Client: What surface of the target does this nanobody cover?

Consultant: A patch made mostly of loops, with some helix and strand, on the ribonuclease P protein component of Spirochaeta thermophila. All structures and outcomes here are computed predictions, not assay measurements.

Client: The target sequence is: MKRSLTKKERLARPKDIQRLFLEGRKVRVKGAGLTFIENGRDYCRILFVVPRSIKSKVERNRLKRVARECVRLQKDLLPPGYDLALILFPGDYLYEARMEQFRSLLKAAELVGEMDRIS

The starting nanobody, our first baseline, is: QVQLQESGGGLVQAGGSLRLSCAVSGITVSNAFMYWYRQAPGKQRELVAIIHPSGRIFYADSAKGRFTISRDNTKNTVYLQMDNLKPEDTAVYYCNAFVSGKSYWGQGTQVTVSS

Numbering is sequential along each chain, with no antibody scheme. In round one, do F33L, Y35E and F98R weaken binding?

Consultant: Yes, predicted binding falls sharply. The binder's Phe33 rests on target Pro79, Leu111 and Val112, its Tyr35 hydrogen-bonds to the backbone of target Pro80, and its Phe98 covers target Leu77 through Pro80. The variant has no reliable pose, perhaps because two charges now face this nonpolar patch.

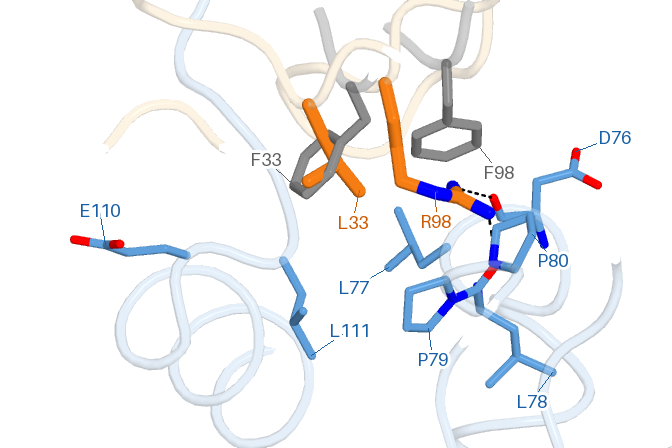
F98R and F33L near target Leu77 through Pro80 and Leu111, with old side chains gray, new ones orange and target residues blue. Throughout, dashed lines are the polar contacts of just the one model drawn; a bond that most other predictions lack is treated as absent in the text.

Client: Sort I27D with Y35W into a bin: stronger, weaker or unchanged.

Consultant: Predicted to be much weaker. The binder's Ile27 has no steady contact, while its Tyr35 lies against target Pro80. Tryptophan is bulkier and lacks the hydroxyl, which might spoil that fit, but no dependable pose emerges to show it.

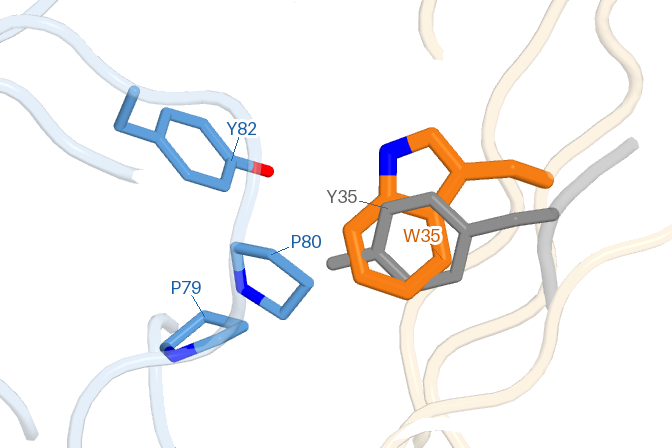
Y35W beside target Pro79, Pro80 and Tyr82.

Client: Is the G26M, F33Y, G101Y variant stronger than the baseline?

Consultant: No, it is modelled as far weaker, with uncertain placement. The binder's two glycines make little or no contact, but replacing them could distort loops. Its Tyr33 also brings a hydroxyl toward nonpolar target residues.

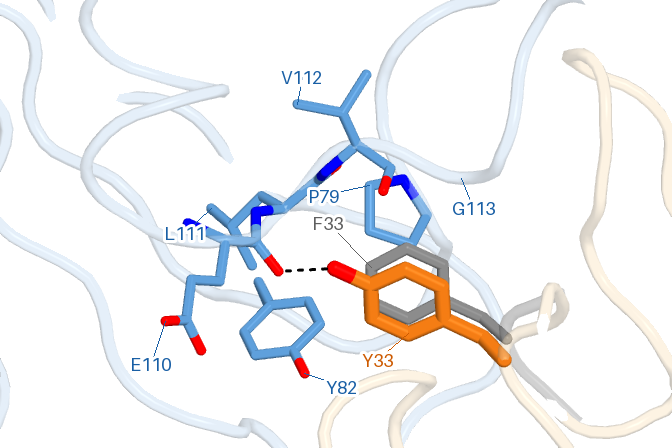
F33Y near target Pro79, Leu111 and Val112.

Client: How do F33Y, S100W and S103W change affinity?

Consultant: They are expected to lower it greatly. The binder's Ser100 touches target Met115, and its Ser103 grazes target Pro80. Tryptophans might crowd both spots, though the pose is unresolved and F33Y could contribute.

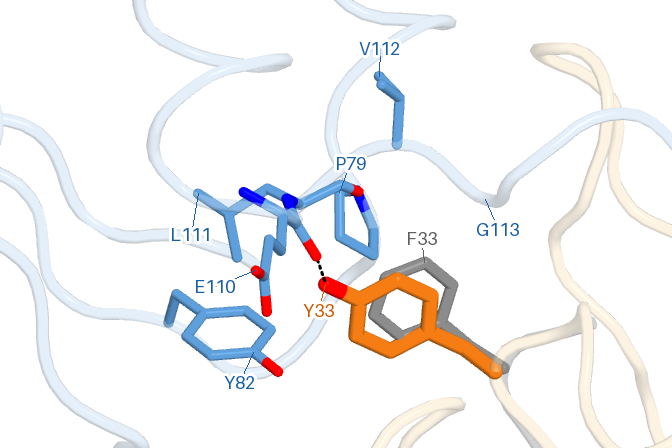
F33Y with target Pro79, Tyr82 and Val112.

Client: Do T28S and F98I weaken binding?

Consultant: Yes, severely, in the prediction, and no convincing complex forms. The binder's Thr28 has no steady contact, so suspicion falls on losing its Phe98 ring, which spans target Leu77 through Pro80.

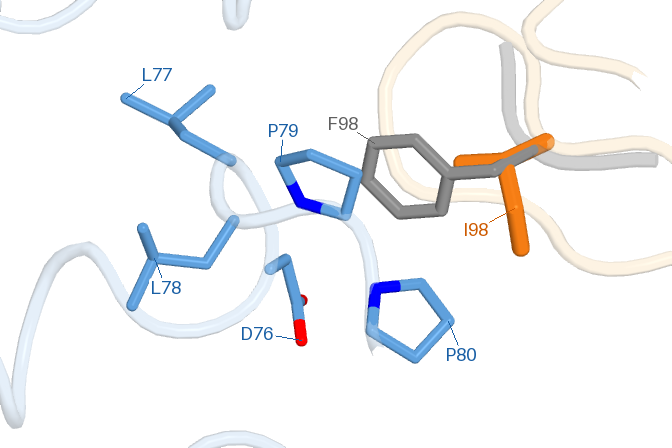
F98I beside target Asp76 through Pro80.

Client: Which bin for I50Y, F58L and S103E: stronger, weaker or unchanged?

Consultant: Much weaker, as computed. The binder's Ile50 brushes target Glu38 and Tyr82, and its Phe58 leans on that glutamate. Crowding, the lost ring or a charge near target Pro80 could each matter; there is no trustworthy pose to settle it.

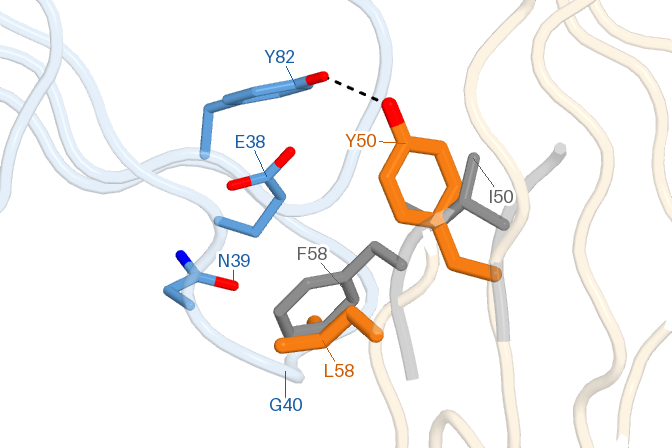
I50Y and F58L near target Glu38, Gly40 and Tyr82.

Client: Does F33N with F98L give a stronger binder than the baseline?

Consultant: No, a far weaker one is predicted, with no settled placement. Both binder rings contacting target Pro79 disappear, and polar asparagine and smaller leucine plausibly cover it less well.

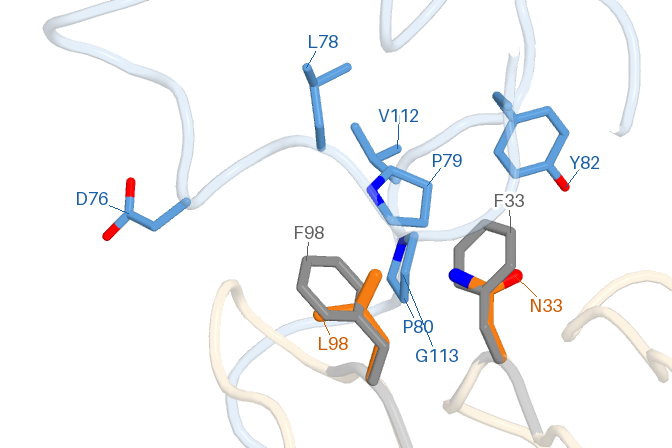
F98L and F33N, overlaid on the baseline pose, near target Pro79, Pro80 and Val112.

Client: How do T28S, F33L and F58H change affinity?

Consultant: They raise predicted affinity, and all three enter the baseline. The binder's Leu33 keeps the contacts with target Pro79, Leu111 and Val112, its His58 still meets target Glu38, and its Ser28 has no steady partner. Elsewhere, binder Ile27 gains target Met115, and binder Val99 gains target Gly113 and Glu114. Closer seating may explain the gain, but no single mutation can be credited.

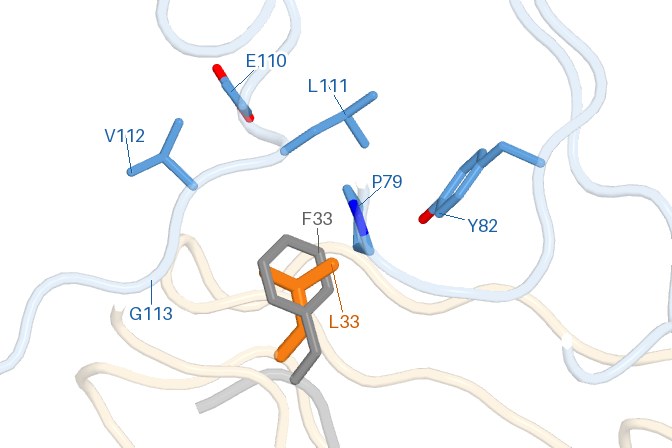
F33L among target Pro79, Leu111 and Val112.

Client: Do L33A, P53V and Y104Q weaken binding?

Consultant: Yes, modelled binding drops steeply. The binder's Ala33 loses leucine's contacts, presumably being too short, while positions 53 and 104 contribute little contact before or after. Despite new packing on target Tyr82, binder Arg56 loses its salt bridge to target Glu38, and binder Val99 leaves target Gly113 and Glu114.

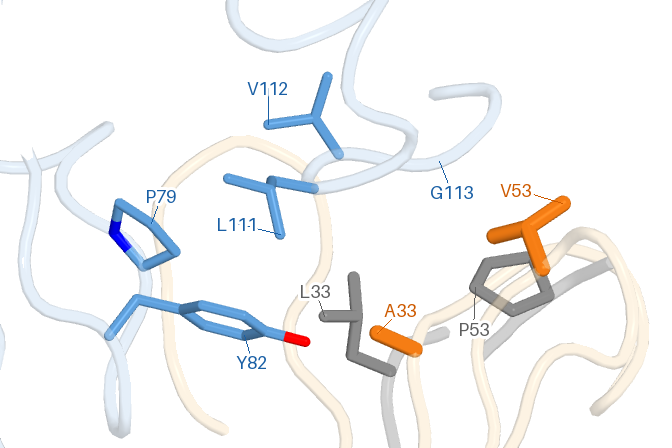
L33A and P53V near target Pro79, Val112 and Gly113.

Client: Sort H52K with V99I: stronger, weaker or unchanged?

Consultant: Stronger by prediction, so both join the baseline. The binder's Ile99 covers target Gly113 through Met115 as valine does, perhaps more fully. Its Lys52 gives up histidine's hydrogen bond to target Tyr82 and sits near the like-charged target Arg25, while its Arg56 switches salt bridges from target Glu38 to Glu110. These mixed changes don't clearly explain the gain.

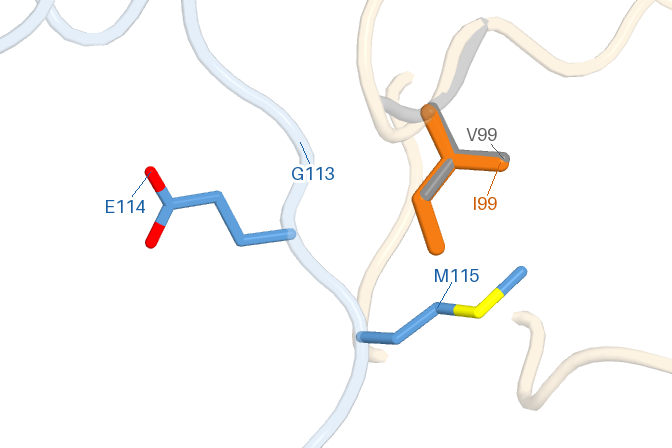
V99I alongside target Gly113, Glu114 and Met115.

Client: Is the N31K, I50Y, H58E variant stronger than the baseline?

Consultant: No, it is computed to be far weaker and cannot be placed reliably. The binder's Asn31 hydrogen-bonds to target Asp116 and the backbone of target Glu114, an arrangement lysine might disturb. Its Glu58 could repel target Glu38, and its Tyr50 could crowd that area.

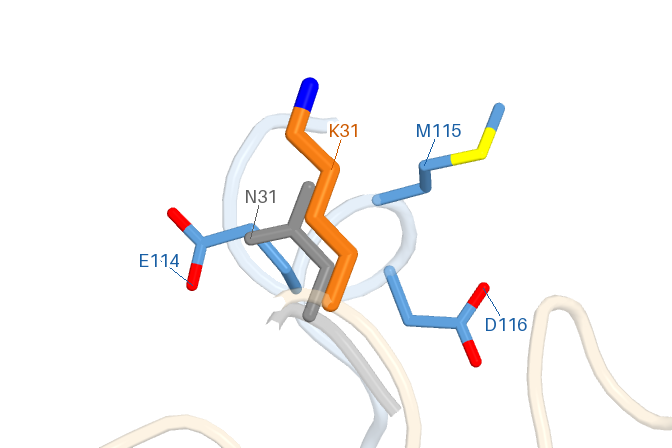
N31K beside target Glu114, Met115 and Asp116.

Client: How do R56Y, F98N and S103N change affinity?

Consultant: Predicted affinity falls a long way. The binder's Tyr56 loses the salt bridge to target Glu110, and its Asn98 keeps only target Pro79 from phenylalanine's broad footprint. A new hydrogen bond from binder Asn103 to the backbone of target Leu78 apparently cannot compensate.

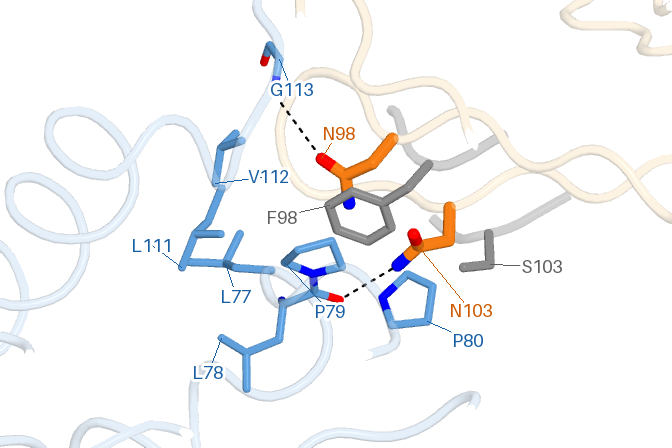
F98N and S103N near target Leu77 through Pro80.

Client: Does L33V alone weaken binding?

Consultant: Yes, greatly, according to the prediction, which finds no credible pose. The binder's Leu33 reaches target Pro79 and Val112. Valine is also nonpolar, but shorter and branched nearer the backbone, so reach and shape seem to matter.

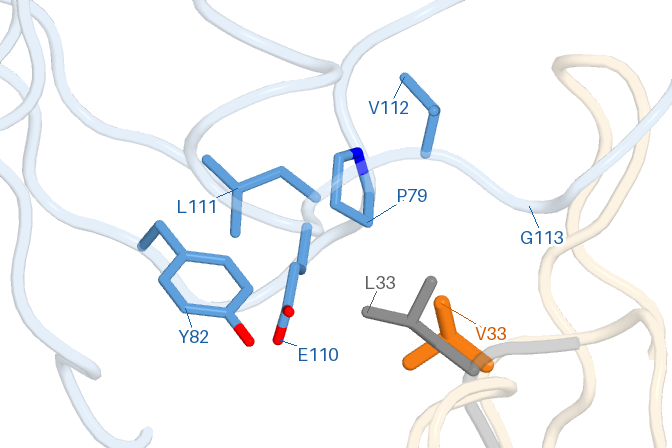
L33V near target Pro79, Leu111 and Val112.

Client: And L33V with H58N: stronger, weaker or unchanged?

Consultant: Much weaker, as modelled. Here the binder's Val33 only skims target Glu110 through Gly113 and misses target Pro79, supporting the idea about reach. Its Asn58 adds a hydrogen bond to target Glu38 without rescuing the design.

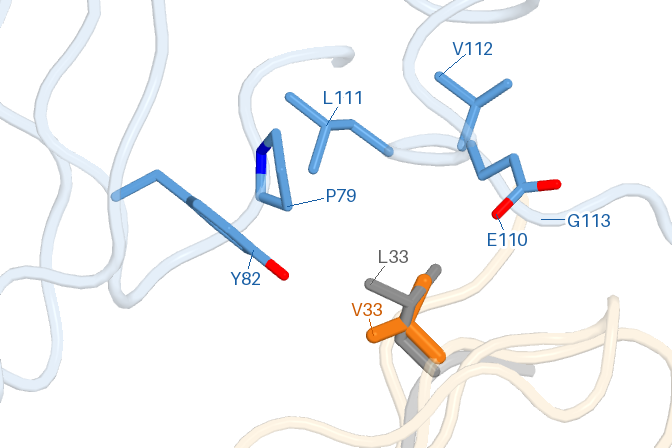
L33V with target Pro79 and Glu110 through Gly113.

Client: Is the H58Y variant stronger than the baseline?

Consultant: No, predicted binding is about equivalent, so histidine stays. Either ring lies against target Glu38, which suggests some tolerance among aromatic side chains.

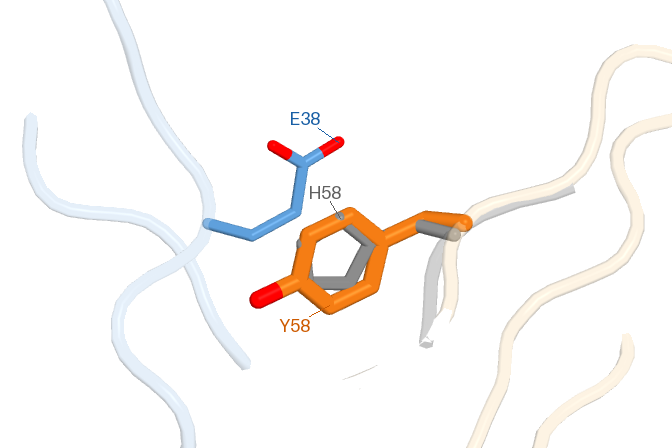
H58Y beside target Glu38.

Client: How do N31V, Y35D and F98M change affinity?

Consultant: They are expected to reduce it heavily, and the pose is undetermined. The binder loses the amide that bonds to target Asp116 and both rings on target Pro80. Any of these losses could be responsible.

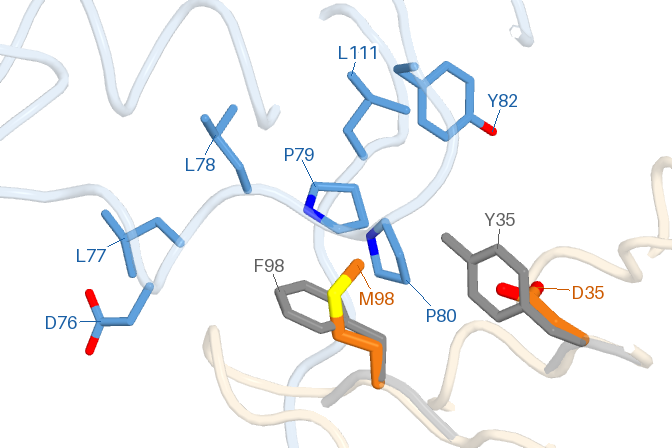
F98M and Y35D, overlaid on the baseline pose, near target Leu77 through Pro80.

Client: In this round, does S103V weaken binding?

Consultant: No, it strengthens predicted binding and is kept. The binder's Ser103 only grazes target Pro80, whereas valine packs against it, probably a better match for the nonpolar ring. Binder Ile27 also regains target Met115, and binder Ile50 settles onto target Tyr82.

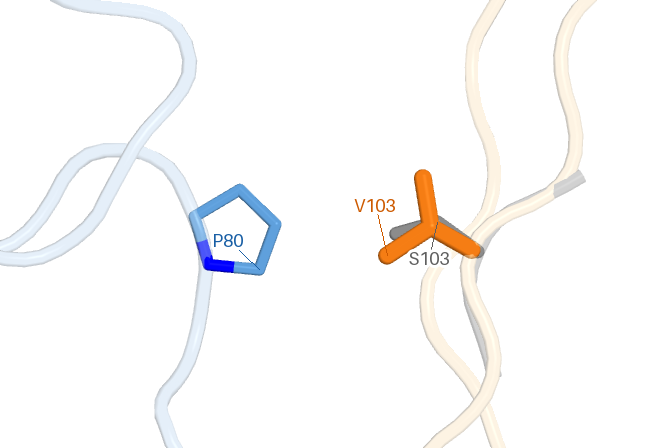
S103V beside target Pro80.

Client: Which design is best overall?

Consultant: That one, carrying T28S, F33L, H52K, F58H, V99I and S103V. It is predicted to bind far better than the start, with a confidently modelled interface. Its sequence is: QVQLQESGGGLVQAGGSLRLSCAVSGISVSNALMYWYRQAPGKQRELVAIIKPSGRIHYADSAKGRFTISRDNTKNTVYLQMDNLKPEDTAVYYCNAFISGKVYWGQGTQVTVSS

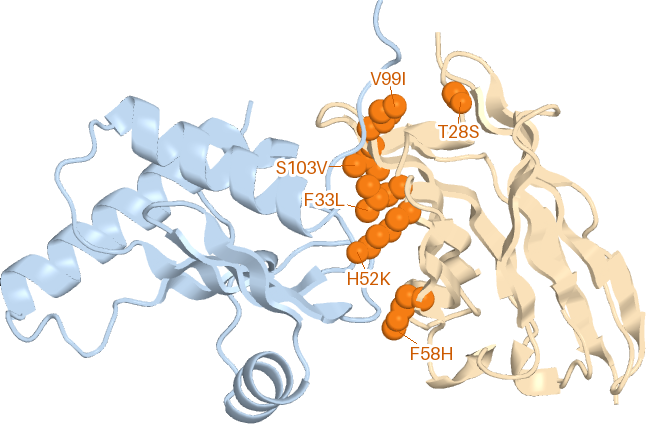
The final complex, with the target pale blue, the binder pale orange and side chains that differ from the start as orange spheres.

Client: So what does this target want from a binder?

Consultant: The predictions favor well-fitted nonpolar cover over target Leu77 through Pro80, supplied by the binder's aromatic Phe98 and Tyr35 and its compact Val103. They also favor binder Leu33 against target Leu111 and Val112, and binder Ile99 along target Gly113 through Met115.

Around that core, the favored design meets acidic residues: binder Asn31 hydrogen-bonds to target Asp116, binder Arg56 pairs with target Glu110, and a ring at binder position 58, where histidine or tyrosine serves, rests on target Glu38.

The clearest thing to avoid is shortening the binder's Leu33. Every variant replacing its Tyr35 or Phe98, or placing tyrosine at 33 or 50, also fares far worse, though always alongside other mutations, so the predictions favor keeping those two rings and leaving those tyrosines out.